Scientist: This site on a bacterial YbjN domain-containing protein mixes greasy and aromatic helical side chains with charged groups and exposed backbone. How does a small binder cover the nonpolar surface without stranding polar groups that water would otherwise satisfy?

The target is: MAWLAESSSSAPHNPVDALEQLVSANEWPFERIGEDEIAFGVGGSHVQYQLWFGWHEGAGALEFRCAFDLGVPDRRYAEICEVMARVNEQLWIGHFEATPTESQITFRHTMLLGSGSPAAHPKLETLVEVALAACERCYPAFMLLLWGGKKPEDAVAAAMLETVGEA

The starting 83-residue minibinder is: SNRERYRGIFRILEVDEEYAILEDEDGNEYDVNVKKSPAFGLLVKLMGKDELVGRIYDVTYEFDDEDGLMIIVKIHRFVPVEN

Predicted structure:
């Protein structure tokens, strides 16, 4: 069936179109991957972030990821998981995850927008801002674990004290 | 080019939030621009010089086009002091 031709008069909005407008307005380098994916970079205070959105049209769901590279060696994966569990406790939205075969730590959040919902520019911009702030607050905990020689609990405690006192 | 990168193992001889002096395995000393080394700079801020001097790190680095100092691009591992 040619539902795009027939449904295009009533087709759901694609939130990736709104995201492209957002990243263009912020002059962030980006790559649109077909109709349903957009990837872009944002420079952080200490590390570069790789952001990605994927639109799952059938489910009406917008998946968001924000990743940074710390190198996650297999022998440290259990400790990375403990740090992630402790920092995730403090998040009101999203969560950090990692796999033992990847060097990245990823913040992930999926929004259920529903079919027929209009694009939500303010919610998408807020999500990006919340994600970047979470990454900036939590990055020191992973650094202290991996390169500071701290135990997971001590790494989180030290990082939370420093991030409360600065931007 | 300014994209040329190197990898090496260095001991920290001196460090503060602006500059560091690293020593390679042959005893050569390198001046580091800490402010232009974001991950290393954060490590310095969080640990402090008293905890960092003497420590050994495996890093990827480049040389700054502007001042010729070392810029630490990535930290691969912390090499503990044995005893």

Colleague: Every structure and binding change here is a computer prediction, with nothing measured. Each variant mutates the best binder so far, the working design, and is compared with it.

Scientist: What about I75V? The binder's Ile75, in strand 5, rests against the target's Trp147.

Colleague: It is expected to reduce affinity, and its placement is uncertain. Valine is one carbon shorter and may cover the ring less well. We keep the starting design.

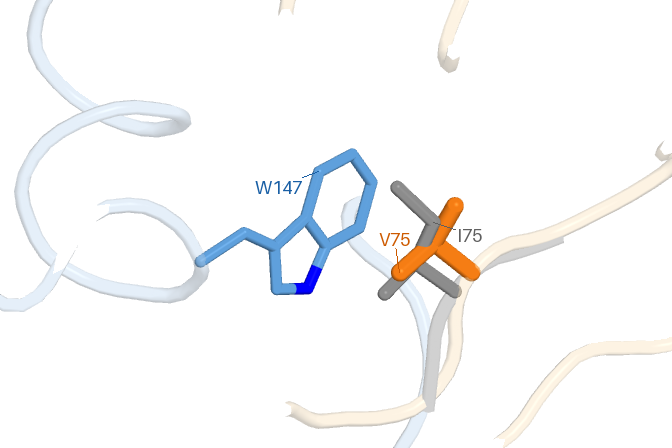
I75V beside the target's Trp147, with the old side chain gray, the new one orange and target residues blue. In every panel, a dashed line is a polar contact in that particular model; a bond that most other predictions lack is treated as absent in the text.

Scientist: And R77K? Arg77, on that binder strand, only grazes the target's Trp147.

Colleague: The variant is expected to be a weaker binder. No reliable arrangement emerges, and such a faint original contact offers little explanation.

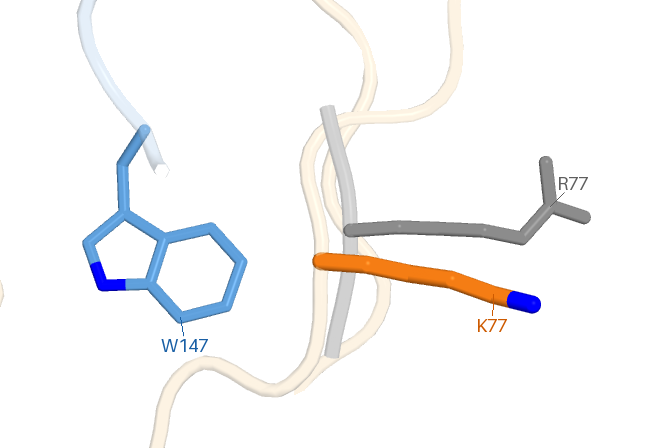
R77K near the target's Trp147.

Scientist: Take R55F/Y57L, in strand 4. The binder's Arg55 and Tyr57 hydrogen-bond to the backbone of the target's Gly148 and Trp147, respectively, and Tyr57 also leans on the tryptophan.

Colleague: Together they are expected to lower affinity, leaving the docking unclear. Neither new side chain can donate a hydrogen bond, which may matter, though their effects cannot be separated.

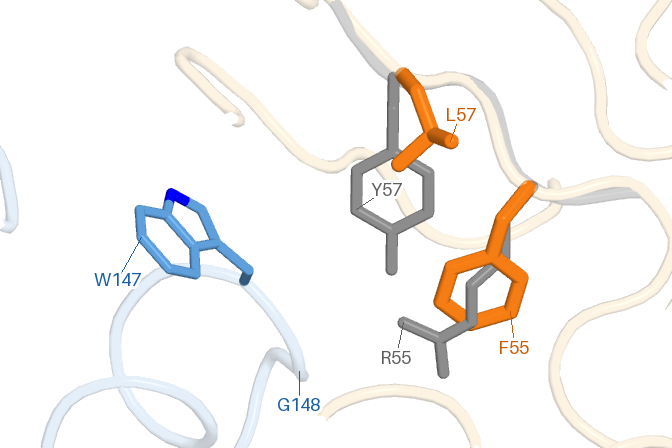
R55F/Y57L overlaid on the earlier pose, with the target's Trp147 and Gly148.

Scientist: How about Y57R/I75L? Both original binder residues touch the target's Trp147.

Colleague: Weaker binding is expected, without a trustworthy pose. Arginine can donate hydrogen bonds and leucine is still greasy, so shape may be the difficulty at either position.

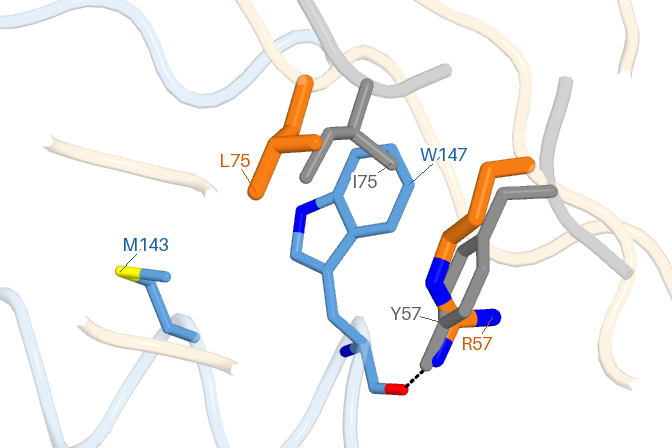
Y57R/I75L with the target's Met143 and Trp147.

Scientist: What does R77I do to the binder's glancing contact with the target's Trp147?

Colleague: It is expected to reduce affinity, and the model cannot settle on a placement. Simply adding a hydrophobic side chain near the ring seems insufficient.

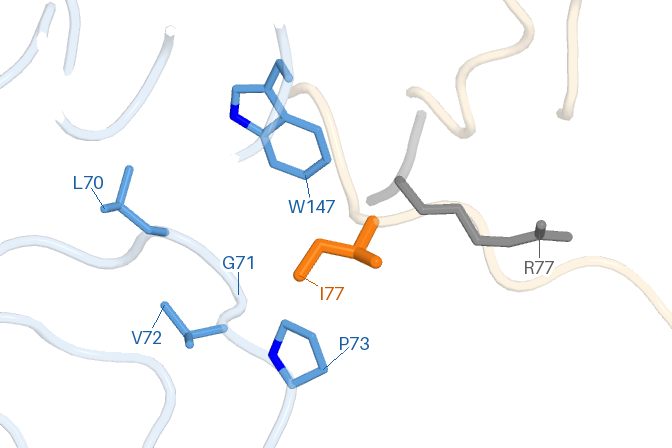
R77I with the target's Gly71, Pro73 and Trp147.

Scientist: In binder helix 1, Lys45 has no consistent partner on the target. What about K45I?

Colleague: That is expected to give a weaker binder, with uncertain geometry. The contacts do not explain why.

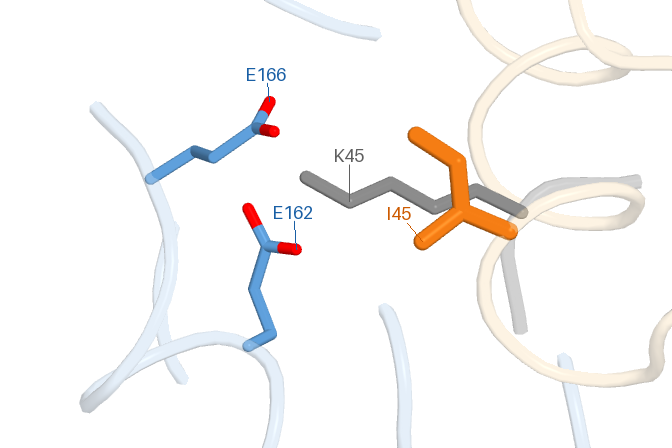
K45I near the target's Glu162 and Glu166.

Scientist: Consider L42T/Y57V. The binder's helical Leu42 nestles against the target's His46, Tyr139, Pro140 and Met143, while its Tyr57 bonds to and touches the target's Trp147.

Colleague: Affinity is expected to fall, and no dependable pose appears. Both side chains shrink, so lost packing or the missing tyrosine hydroxyl could be responsible.

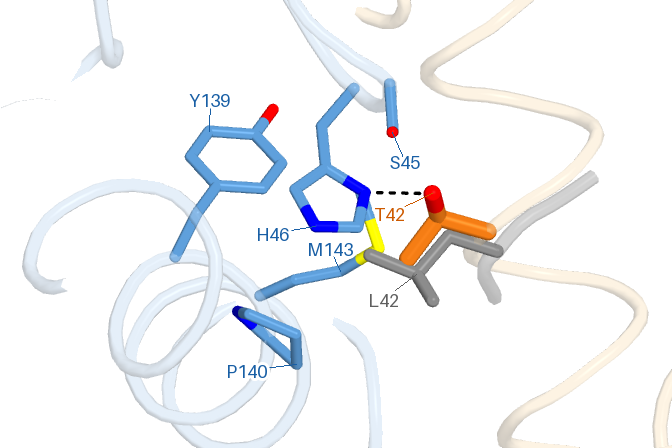
L42T with the target's His46, Tyr139, Pro140 and Met143.

Scientist: And L43R/K74R? The binder's Leu43 lies against the target's Met143 and Trp147, and its Lys74, in strand 5, pairs with the target's Asp69.

Colleague: The pair is expected to weaken binding, with the placement in doubt. Position 74 keeps its charge, whereas position 43 brings one onto a nonpolar patch. That seems the likelier cost, but neither mutation is isolated.

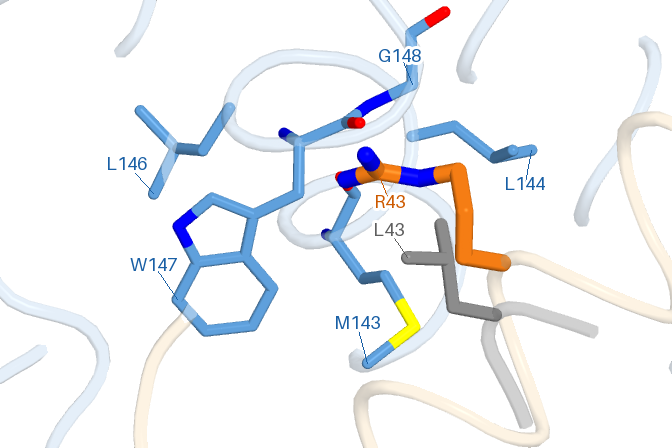
L43R overlaid on the earlier pose, with the target's Met143, Leu144 and Trp147.

Scientist: What of L42A alone, where the binder's leucine meets the target's His46, Tyr139, Pro140 and Met143?

Colleague: It is expected to be a weaker binder. The pose is unresolved, but a methyl group probably leaves much of that hollow empty.

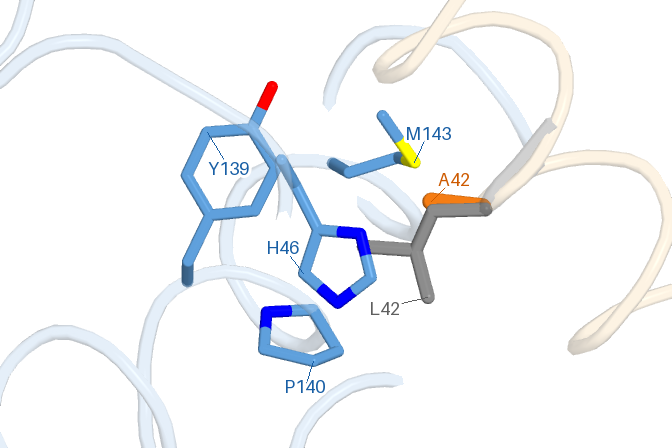
L42A overlaid on the earlier pose, with the target's His46, Tyr139, Pro140 and Met143.

Scientist: Suppose it is A39E/L42A. The binder's Ala39 brushes the target's His46, Tyr139 and Met143, which Leu42 also contacts.

Colleague: Reduced affinity is expected, again with no convincing complex. L42A is unfavorable by itself, so this says little about glutamate.

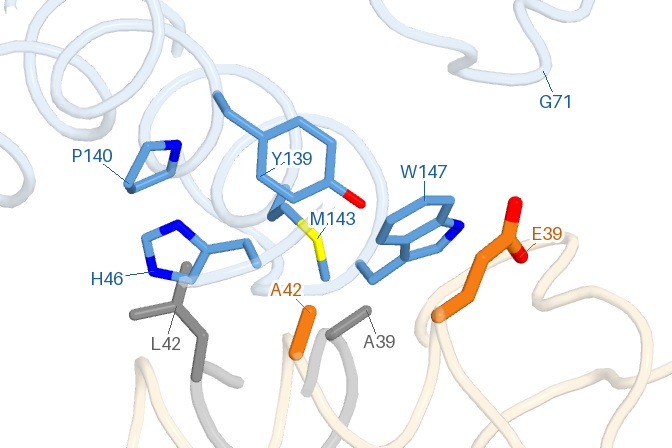
A39E/L42A with the target's His46, Tyr139, Met143 and Trp147.

Scientist: Glu51, in a binder loop, forms a salt bridge with the target's Lys150. How does E51L fare?

Colleague: It is expected to bind more weakly, and its orientation is doubtful. Leucine cannot pair with a charge, which plausibly matters in this design.

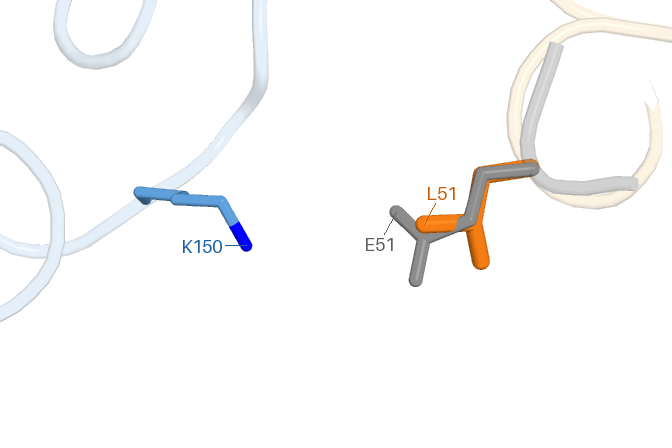
E51L beside the target's Lys150.

Scientist: What about V79R? The binder's Val79, in strand 5, makes no lasting contact with the target.

Colleague: It is expected to enhance affinity greatly, and becomes the working design. Arg79 hydrogen-bonds to the backbone of the target's Leu70 and Gly71 and lies against its Leu146. Arginine's reach and hydrogen-bond donors probably supply a new anchor.

Other contacts shift too. The binder's Ala39 meets the target's Trp147, and its Lys45 pairs with the target's Glu162. Meanwhile, the binder's Glu51 loses its salt bridge, and its Leu46 and Tyr57 stop packing against the target's Pro140 and Trp147, respectively.

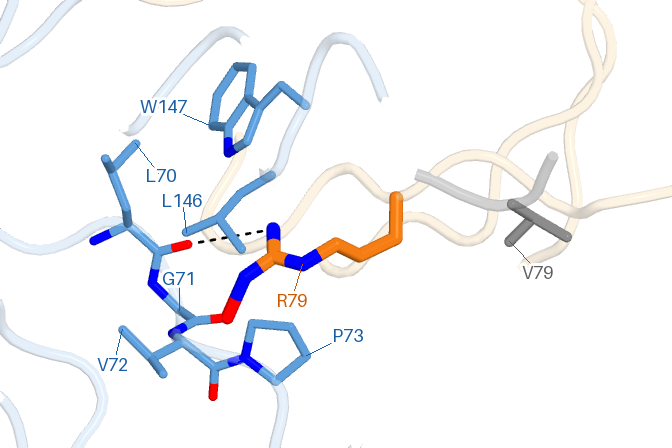
V79R, with the old binder overlaid on the new pose, near the target's Leu70, Gly71 and Leu146.

Scientist: And L43F, where the binder's leucine covers the target's Met143 and Trp147?

Colleague: Affinity is expected to stay about level, so it is not adopted. Phe43 keeps both partners and adds the target's Gly148, while the binder's Leu46 regains the target's Pro140. However, the binder's Arg79 loses the target's Leu70 and Leu146, so gains and losses may cancel.

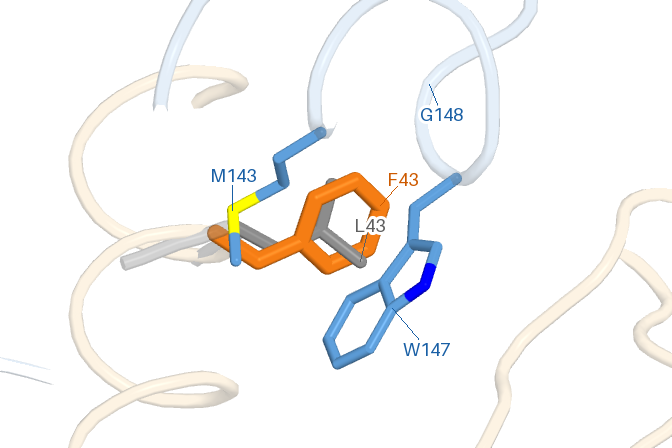
L43F with the target's Met143, Trp147 and Gly148.

Scientist: Take R77S/F78V, in strand 5. The binder's Arg77 now skims the target's Gly71 and Pro73, and its Phe78 sits against the target's Trp147.

Colleague: This is expected to be a much stronger binder, and both mutations join V79R in the working design. Ser77 and Val78 both touch the target's Trp147, and the Val78 backbone hydrogen-bonds to it. Smaller side chains may let the strand approach more closely, though neither can be credited alone. The gain comes even as the binder's Ile75 leaves that tryptophan and its Arg79 loses both backbone bonds.

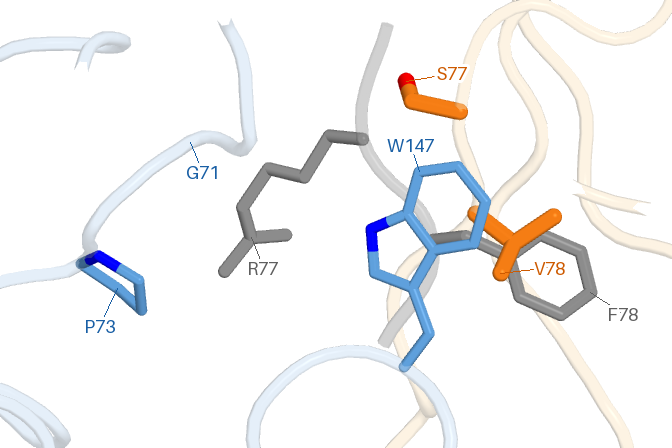
R77S/F78V with the target's Gly71, Pro73 and Trp147.

Scientist: What about L42F? The binder's Leu42 still contacts the target's His46, Tyr139, Pro140 and Met143.

Colleague: It is expected to reduce affinity. Phe42 keeps those partners, and the binder's Leu46, Glu51 and Arg79 recover contacts with the target's Pro140, Lys150 and Gly71, respectively. Yet the binder's Val78 loses its hydrogen bond. The bulkier ring may nudge the binder out of its best fit.

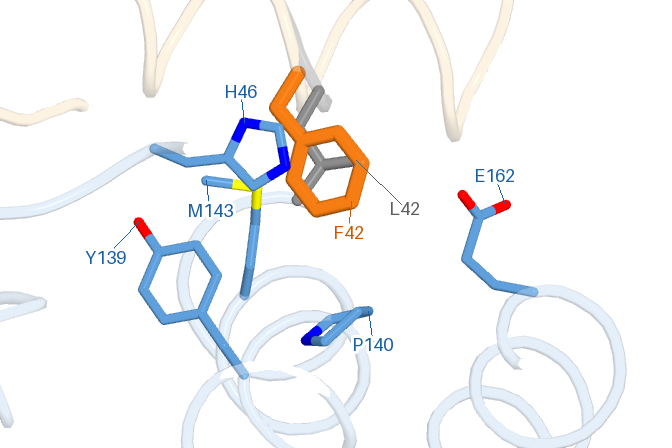
L42F with the target's His46, Tyr139, Pro140 and Met143.

Scientist: How about A39K/P80K? The binder's Ala39 now shares a backbone-to-backbone hydrogen bond with the target's His46, and both it and Pro80, in strand 5, touch the target's Trp147.

Colleague: A far weaker binder is expected, with no reliable pose. Long, charged side chains may crowd the tryptophan where compact ones fit, but either mutation could dominate.

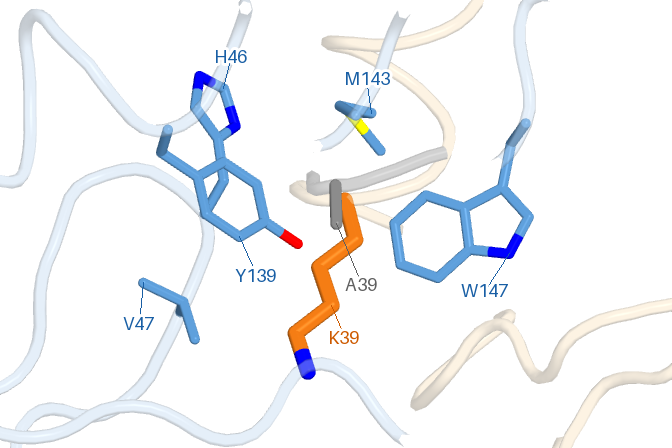
A39K with the target's His46, Tyr139, Met143 and Trp147.

Scientist: And L42V, in the hollow the binder's leucine fills between the target's His46, Tyr139, Pro140 and Met143?

Colleague: Affinity is expected to drop sharply, and the placement becomes uncertain. Valine has less reach and suits helices less well, so hydrophobicity alone seems inadequate.

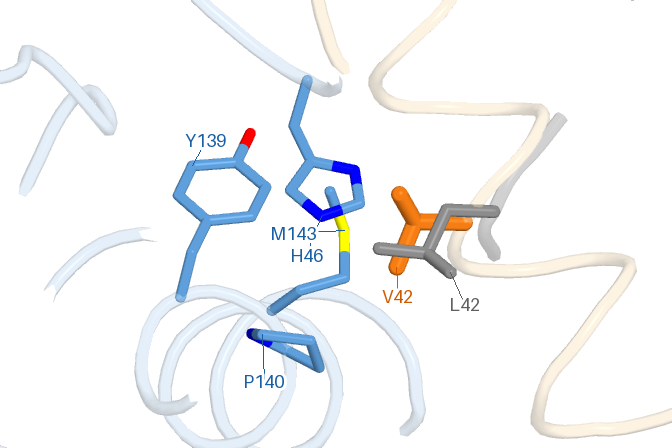
L42V with the target's His46, Tyr139, Pro140 and Met143.

Scientist: Consider L42F/E82A. The binder's Leu42 occupies that same hollow, and its Glu82, in a loop, forms a salt bridge with the target's Arg75.

Colleague: The combination is expected to reduce affinity greatly. Phe42 retains the leucine's partners, the binder's Leu46 and Glu51 recover theirs, and its Val78 again loses the hydrogen bond. Ala82 holds no steady contact. Since L42F alone costs less, the missing salt bridge probably adds to the decline.

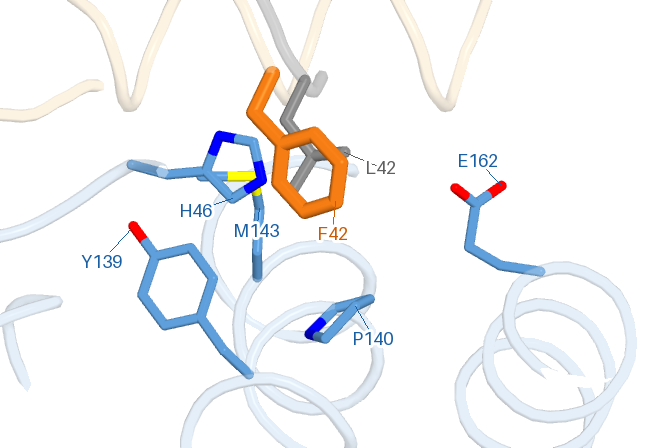
L42F with the target's His46, Tyr139, Pro140, Met143 and Glu162.

Scientist: Which design comes out best overall?

Colleague: The one carrying R77S/F78V/V79R. It has a confidently modelled interface and is expected to be a far stronger binder than the starting design.

Its sequence is: SNRERYRGIFRILEVDEEYAILEDEDGNEYDVNVKKSPAFGLLVKLMGKDELVGRIYDVTYEFDDEDGLMIIVKIHSVRPVEN

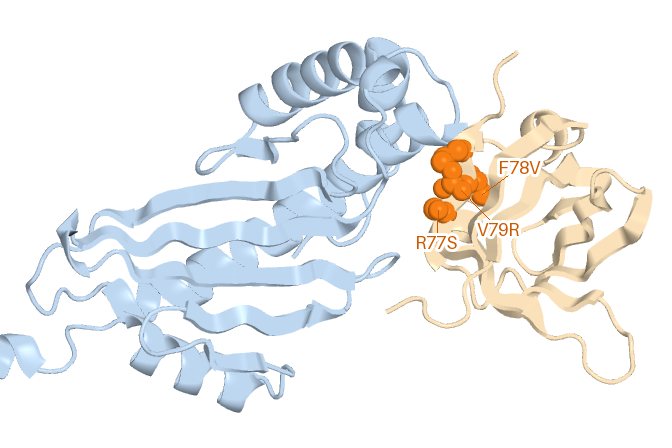
The final complex, with the target pale blue, the binder pale orange and side chains that differ from the start as orange spheres.

Scientist: So what does this target want from a binder?

Colleague: The predictions favor a nonpolar helical face, with leucine at binder position 42, leucine or phenylalanine at 43, and Leu46 and Met47 covering the target's Leu144. Around the target's Trp147, they favor compact binder residues: Ala39, Ser77, Val78 and Pro80, with Val78 offering a backbone hydrogen bond.

At the edges, they favor the binder's Arg55 and Tyr57 bonding to target backbone, and its Glu82 pairing with the target's Arg75. Arginine is preferred over valine at binder position 79, although its first hydrogen bonds do not persist. They disfavor shrinking or enlarging the binder's Leu42 and, less certainly because the mutations come in pairs, stripping those polar partners or placing charges against the target's Met143 and Trp147.